# Stepwise mutation of a nanobody against a DUF4248 domain-containing protein

## The starting design

The starting design is a 125-residue nanobody that meets its target, a DUF4248 domain-containing protein from Prevotellaceae, through all three complementarity-determining regions (CDRs). Every structure and outcome below is a computational prediction, and none is a laboratory measurement.

Target sequence: MNVTKQHFVERRVMSKQELAHLYCPHSRSKGHAARDEFMDWVKRCTPLYVKLQELGYKPSLHSFTPKMVDYIFYYLGEPDGVGI

Starting nanobody: QVQLVESGGGVVQPGRSLRLSCAASGSVLRIIRMGWYRQAPGKQRELVASISSGGGSTNYADSVKGRFTISRDNSKNTMYLQMNSLKPEDTAVYYCYARLLVIDSSGDLLPADYWGQGTQVTVSS

Modelled complex:
Amino acid sequence: MNVTKQHFVERRVMSKQELAHLYCPHSRSKGHAARDEFMDWVKRCTPLYVKLQELGYKPSLHSFTPKMVDYIFYYLGEPDGVGI
Amino acid sequence: QVQLVESGGGVVQPGRSLRLSCAASGSVLRIIRMGWYRQAPGKQRELVASISSGGGSTNYADSVKGRFTISRDNSKNTMYLQMNSLKPEDTAVYYCYARLLVIDSSGDLLPADYWGQGTQVTVSS
């Protein structure tokens, strides 16, 4: 167990797929089903989606910048704990 | 409407234990963070313990480390604070706090902060 402090998922470039697996780990199939569910959450959280678009998000992107990830964690809550 | 309901406060002797509960009710999609704050007479409200949505990140005030344990039961949207080895200095009103992701009437997801009404804990001999 690699806990020296209370750690959270680090902000880095993250793909839609990576985030979907963190937020929707119980989606019944791998691939775009979990991604579609995650993106539905993002779009339904209007203040988050507007902010992502202001930061340059477009539907064709496969990944989010670290700043976008920071906003995702702020609005949806950080994913389940890392290193515990 | 989302509400936080606290229970478990009371009057106890030093060295005894209490368990506080806080249940969230209403249209809650996801618990972002929950915690307990306390306020003694003449003092500022202070964080006692907090826990993240997945339970993997906890934070405790130095004065309660090793004596208090925060936990969650996501199936019941309930948070607990187990308070062992209680001291007179733990006397305070304890408030449940939650940051929740809720679904509004239009189907949008919004984070919002909620506070309970508080429950009195009194530790005296």

Residues are numbered sequentially along each chain, without an antibody numbering scheme, and all mutations are in the binder.

In CDR1, Arg30 lies against the target's helical residues Tyr23 and Trp41 and hydrogen bonds to the backbone of its Leu76 and Glu78, while Ile32 rests on target Leu76 and Gly77. Ser53 of CDR2 also bonds to the Glu78 backbone. From CDR3, Arg99, Leu101 and Pro111 meet the target's Tyr74, Leu76 and Tyr75, respectively, and residues 107 to 110 run along the target from Arg44 to Pro47.

## Step 1: Arg30 to Tyr

Arg30 combines contact with the target's Tyr23 and Trp41 with hydrogen bonds to the backbone of Leu76 and Glu78. With tyrosine in its place, predicted affinity falls sharply, and the variant cannot be placed reliably on the target. An aromatic ring probably cannot match arginine's flexible reach and multiple hydrogen bond donors.

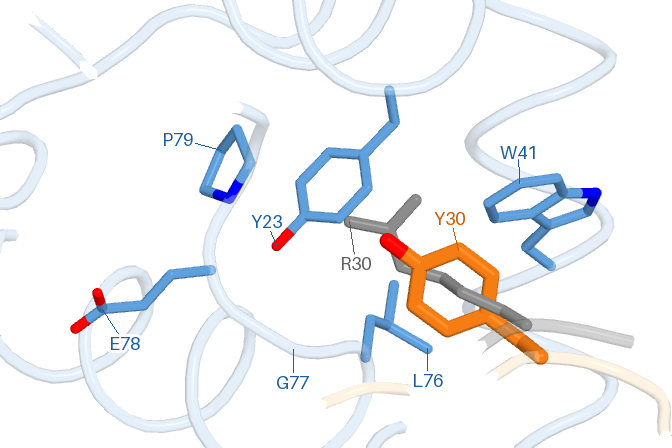
Arg30 to Tyr, overlaid on the earlier pose, with the old side chain gray, the new one orange and target residues including Tyr23, Trp41, Leu76 and Glu78 blue. Throughout, dashed lines are the polar contacts of just the one model drawn; some don't hold up in repeat predictions, and the text doesn't count them.

## Step 2: Ser57 to Asn and Asp108 to Pro

Ser57 in CDR2 only grazes the target's Gln6 and His7, whereas Asp108 in CDR3 hydrogen bonds to its Thr46. The double mutant is predicted to bind more weakly and has no dependable pose. Proline removes a polar side chain and constrains the backbone, which could disturb CDR3, although Asn57 may also contribute.

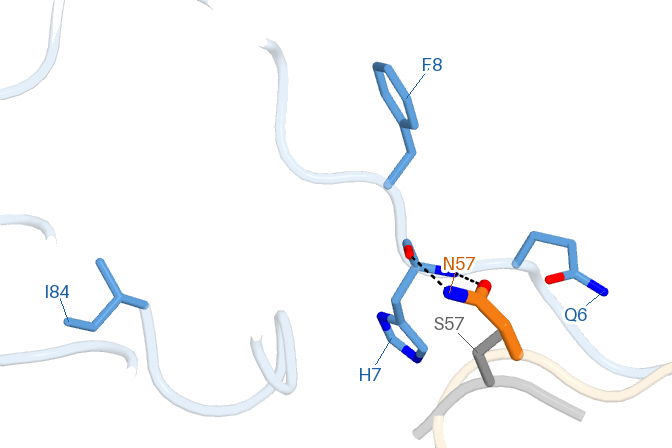
Ser57 to Asn, shown with target Gln6, His7, Phe8 and Ile84.

## Step 3: Ile32 to His

Ile32 sits against the target's Leu76 and Gly77, where a helix gives way to a loop. Histidine here is predicted to be harmful. Its placement is too uncertain to assign contacts, but a flat, polar ring is plausibly a poor substitute for a branched hydrocarbon on this nonpolar patch.

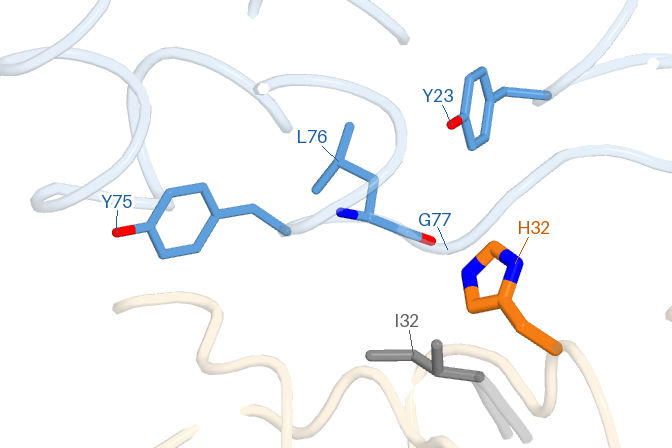
Ile32 to His, shown with target Tyr23, Tyr75, Leu76 and Gly77.

## Step 4: Arg30 to Phe and Arg99 to Ile

Arg30 bridges the target's aromatic pair and its backbone at Leu76 and Glu78, and Arg99 in CDR3 hydrogen bonds to target Tyr74. This variant comes out far behind in the prediction, with no trustworthy arrangement of the complex. Neither new side chain can hydrogen bond. Step 1 suggests that losing Arg30 could suffice, leaving the effect of Ile99 unknown.

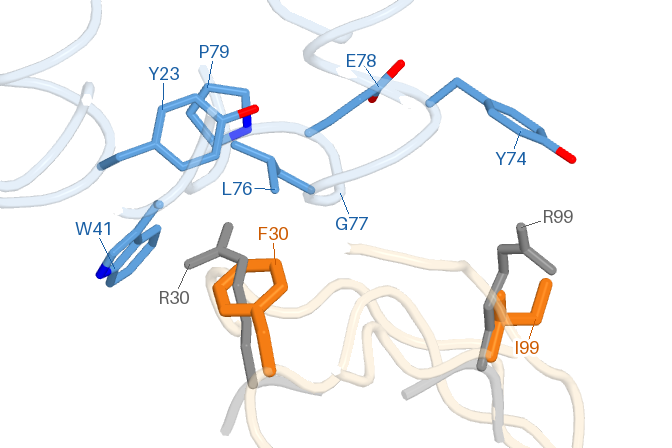
Arg30 to Phe and Arg99 to Ile, overlaid on the earlier pose, with target residues including Tyr23, Trp41, Tyr74 and Glu78.

## Step 5: Asn59 to Leu and Ile103 to Arg

Asn59 in CDR2 has no consistent partner, and Ile103 in CDR3 just brushes the target's Arg44. Predicted binding is essentially unchanged, so the starting design remains the best design so far. Leu59 makes marginal contact with target Lys5, while Arg103 brings its positive charge near that of Arg44. Neither appears to find a useful partner.

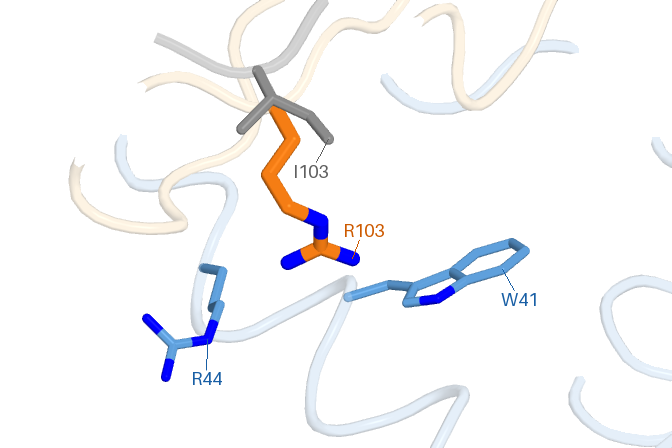
Ile103 to Arg, shown with target Trp41 and Arg44.

## Step 6: Ile103 to Arg and Leu109 to Val

Ile103 lies at the edge of the target's Arg44. Leu109, also in CDR3, nestles against target Trp41, Arg44 and Cys45 and shares a backbone hydrogen bond with Arg44. Predicted affinity rises substantially, and this becomes the best design so far.

The binder settles into a different position, where Arg103 forms a salt bridge with the target's Asp40 and Val109 retains leucine's contacts. Target Arg44 gains a salt bridge from Asp108 and a backbone hydrogen bond from Ser106. The Gly55 backbone bonds to target Asp80, while Pro111 leaves target Tyr75. Since Arg103 brought no predicted gain alongside Leu59, the smaller valine may let CDR3 seat so that the charges pair up. Valine is not tested alone, however, so the credit belongs to the pair.

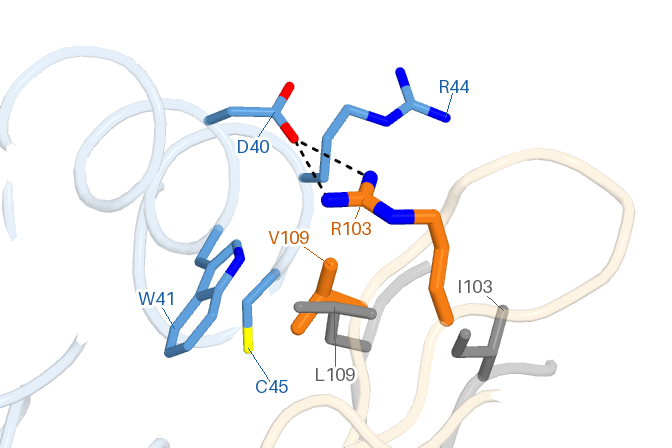
Leu109 to Val and Ile103 to Arg, shown with target Asp40, Trp41, Arg44 and Cys45.

## Step 7: Leu29 to Ile and Ala112 to Lys

Leu29 in CDR1 leans on the target's Trp41, and Ala112 in CDR3 makes no lasting contact. The mutations are predicted to be harmless but no help, and are not kept. Ile29 still meets Trp41, Lys112 finds no partner, and Pro111 regains target Tyr75. Either aliphatic isomer seems able to cover this part of the tryptophan.

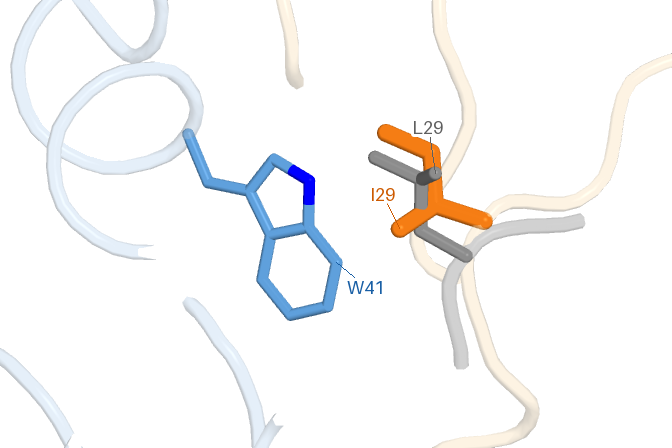
Leu29 to Ile, shown with target Trp41.

## Step 8: Asp108 to Arg

Asp108 forms a salt bridge with the target's Arg44. Reversing its charge reduces predicted binding. Arg108 hardly reaches Arg44, and the backbone hydrogen bonds from the binder's Ser106 and Gly107 to that residue disappear too. Repulsion probably loosens this whole stretch of CDR3.

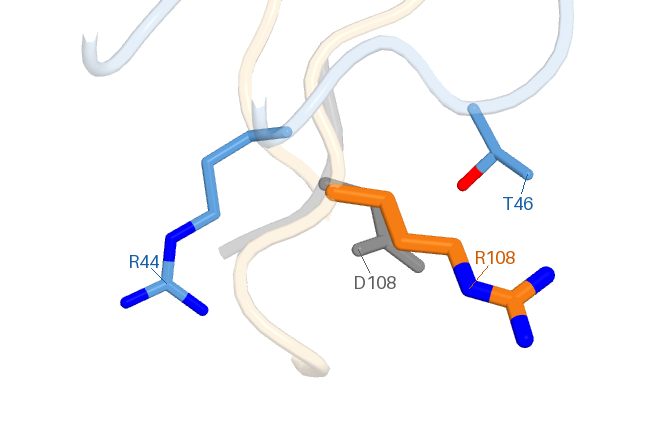
Asp108 to Arg, shown with target Arg44 and Thr46.

## Step 9: Ile32 to Leu and Asp108 to Gly

Ile32 covers the target's Leu76 and Gly77, while Asp108 pairs with its Arg44. The variant is predicted to bind much more weakly. Leu32 keeps only Leu76, and Gly108 scarcely contacts Arg44. As the binder moves, Val109 loses target Cys45, and Arg30 trades its bond to the Leu76 backbone for bonds to the backbone of target Leu22 and Tyr23. Both the altered shape at 32 and the missing charge at 108 may matter.

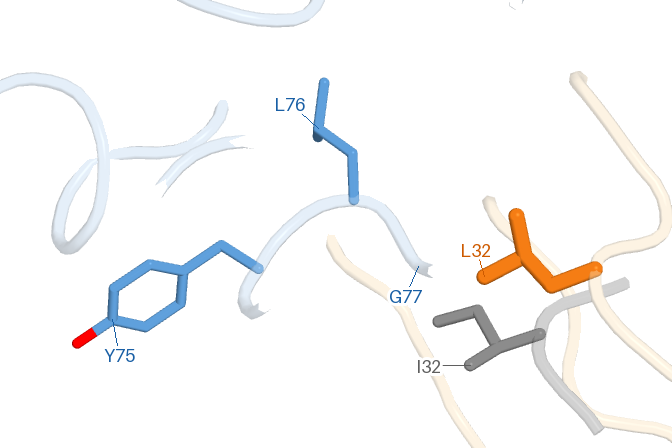
Ile32 to Leu, shown with target Tyr75, Leu76 and Gly77.

## Step 10: Gly54 to Asn and Ser106 to Ala

Both residues hydrogen bond through their backbones, Gly54 in CDR2 to the target's Asp80 and Ser106 in CDR3 to its Arg44. The prediction puts the variant about level with the step 6 design, which is retained. Asn54 lies against Asp80 in place of the bond, and Ala106 preserves the link to Arg44, suggesting that the serine hydroxyl is dispensable.

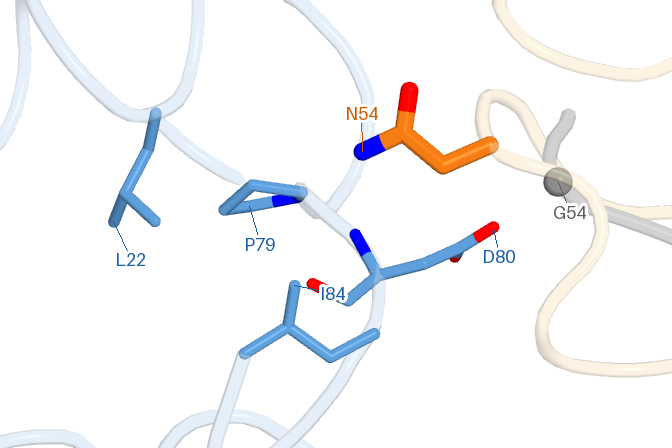
Gly54 to Asn, shown with target Leu22, Pro79, Asp80 and Ile84.

## Step 11: Arg33 to Asp and Gly55 to Ser

Arg33 in CDR1 has no regular contact with the target, while the backbone of Gly55 in CDR2 bonds to target Asp80. Predicted binding is improved, and both mutations enter the best design so far. Neither new residue holds a persistent contact, but Asp80 now forms salt bridges with the binder's Arg30 and framework Arg72. The benefit seems indirect, perhaps from rearranged loops, and cannot be assigned to either mutation.

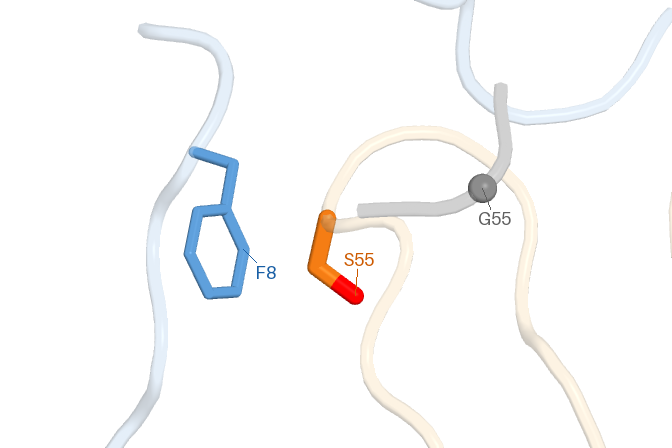
Gly55 to Ser, with the old binder overlaid on the new pose, shown with target Phe8.

## Step 12: Met34 to Ser

Met34 in CDR1 does not engage the target in any sustained way. The serine variant is predicted to bind more tightly and is carried forward. Ser34 does not engage the target either, so the contacts leave the gain unexplained. An effect on how CDR1 is supported is one possibility.

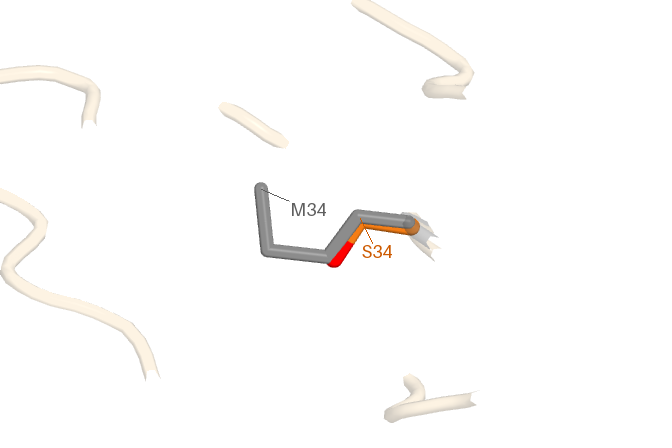
Met34 to Ser, with no target residue near enough to be drawn.

## Step 13: Arg30 to Lys and Gly54 to Asp

Arg30 now contacts the target's Tyr23 and Trp41, bonds to its backbone from Leu76 to Glu78, and pairs with Asp80. Gly54 makes backbone hydrogen bonds with the backbone of target Pro79 and Gly81. Together, the mutations lower predicted affinity.

Lys30 keeps Tyr23, the Glu78 bond and the salt bridge, but loses Trp41 and the Leu76 bond, and merely rests against Gly77. Asp54 only skims target Lys5, His7, Phe8 and Glu78, and Ser53 loses its bond to Glu78. Positive charge alone may be insufficient at 30, though an aspartate beside an acidic loop could also be responsible.

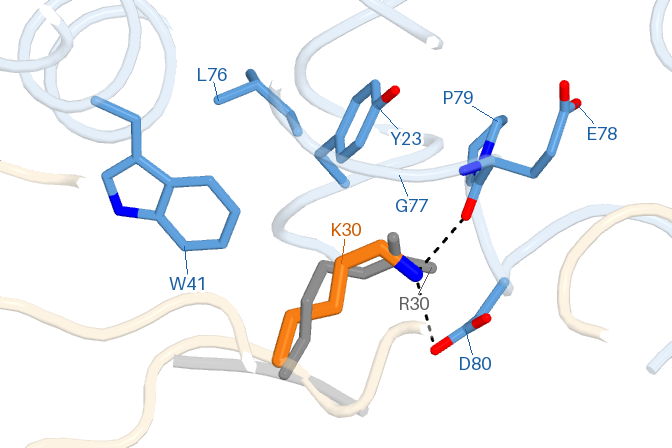
Arg30 to Lys, shown with target Tyr23, Trp41 and Leu76 through Asp80.

## Step 14: Gly54 to Leu

Gly54 holds the main chain of CDR2 against that of the target's Pro79 and Gly81. Leucine comes out behind in the prediction. The binder is displaced, and Leu54 lies on target Glu78 without those backbone bonds. This close approach probably leaves little room for a side chain. Asparagine was tolerated in step 10, but in a design where Gly54 bonded to Asp80 instead.

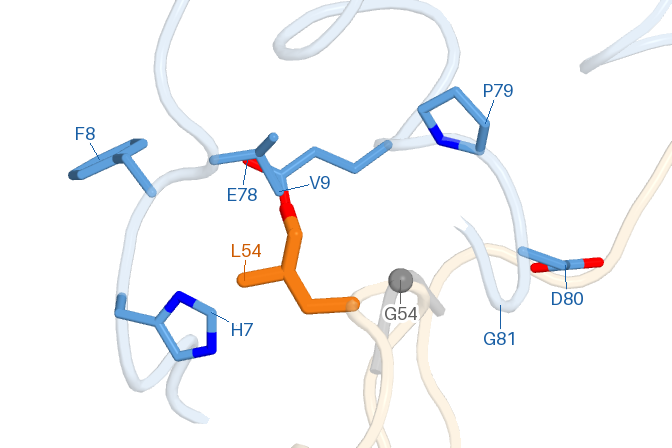
Gly54 to Leu, shown with target residues including Phe8 and Glu78 through Gly81.

## Step 15: Arg30 to Ser

Arg30 spans the target's Tyr23 and Trp41, its backbone from Leu76 to Glu78, and Asp80. Serine is predicted to be very harmful, and no convincing pose emerges. A short, uncharged side chain presumably cannot connect these surfaces.

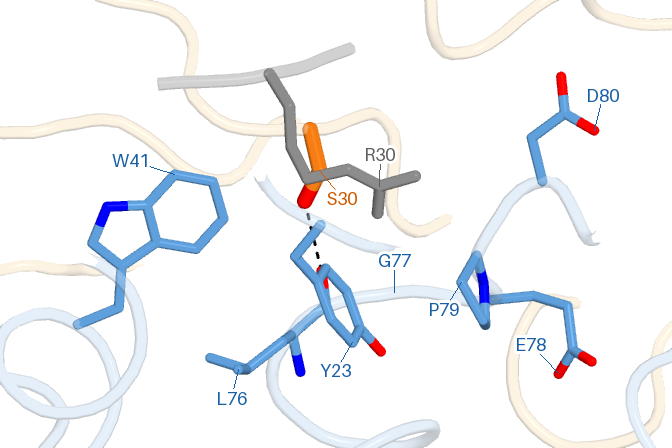
Arg30 to Ser, shown with target Tyr23, Trp41 and Leu76 through Asp80.

## Step 16: Arg30 to Tyr and Ser53 to Arg

Arg30 ties the target's aromatic pair to the loop containing Glu78 and Asp80, and Ser53 bonds to the Glu78 backbone. Predicted binding is greatly reduced. Tyr30 contacts target Tyr23, Trp41 and Pro79 and bonds to the Asp80 backbone, but lacks arginine's salt bridge and bonds to Leu76 through Glu78. Arg53 finds no stable partner, and Gly54 loses its backbone bonds. Aromatic contact apparently cannot make up for this polar network, although both mutations may contribute to the loss.

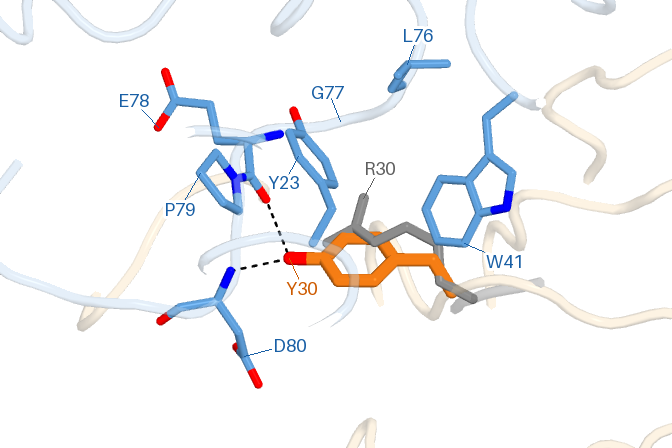
Arg30 to Tyr, shown with target Tyr23, Trp41 and Leu76 through Asp80.

## The final design

The best design overall is that of step 12, which carries Arg33 to Asp, Met34 to Ser, Gly55 to Ser, Ile103 to Arg and Leu109 to Val.

Final nanobody: QVQLVESGGGVVQPGRSLRLSCAASGSVLRIIDSGWYRQAPGKQRELVASISSGSGSTNYADSVKGRFTISRDNSKNTMYLQMNSLKPEDTAVYYCYARLLVRDSSGDVLPADYWGQGTQVTVSS

It is predicted to bind far more tightly than the starting design, with a confidently modelled interface. In this complex, Ser55 rests on the target's Phe8, and framework Asn74 joins Arg30 and Arg72 at the target's Asp80.

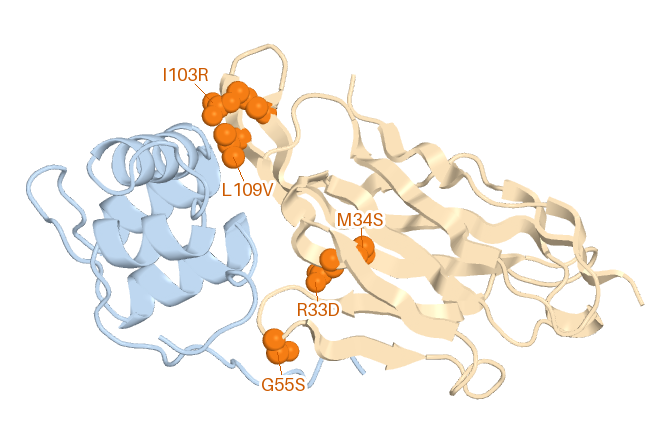
The whole final complex, with the target pale blue, the binder pale orange and the side chains that differ from the start as orange spheres.

## What the target wants from a binder

The predictions favor arginine at binder position 30 above all, where one side chain meets the target's Tyr23 and Trp41, its backbone from Leu76 to Glu78, and Asp80. Beside it, they favor aliphatic residues: leucine or isoleucine at 29 against Trp41, isoleucine at 32 against Leu76 and Gly77, and the unmutated Leu101 against Trp41 and Leu76. Ser53 and Gly54 suit the close approach to the target's loop from Glu78 to Gly81.

In CDR3, the favored pattern is complementary charge, with Arg103 facing target Asp40 and Asp108 facing target Arg44. Val109 fits against Trp41, Arg44 and Cys45, and the binder's backbone at 106, 107 and 109 bonds to Arg44. Ser34 and the pairing of Asp33 with Ser55 are also favored, for less certain reasons.

The predictions argue against aromatic or short side chains at 30, histidine at 32, leucine at 54 and positive charge at 108. Lysine at 30, leucine at 32, arginine at 53, aspartate at 54, and proline or glycine at 108 also warrant caution, though each is tested only alongside another mutation.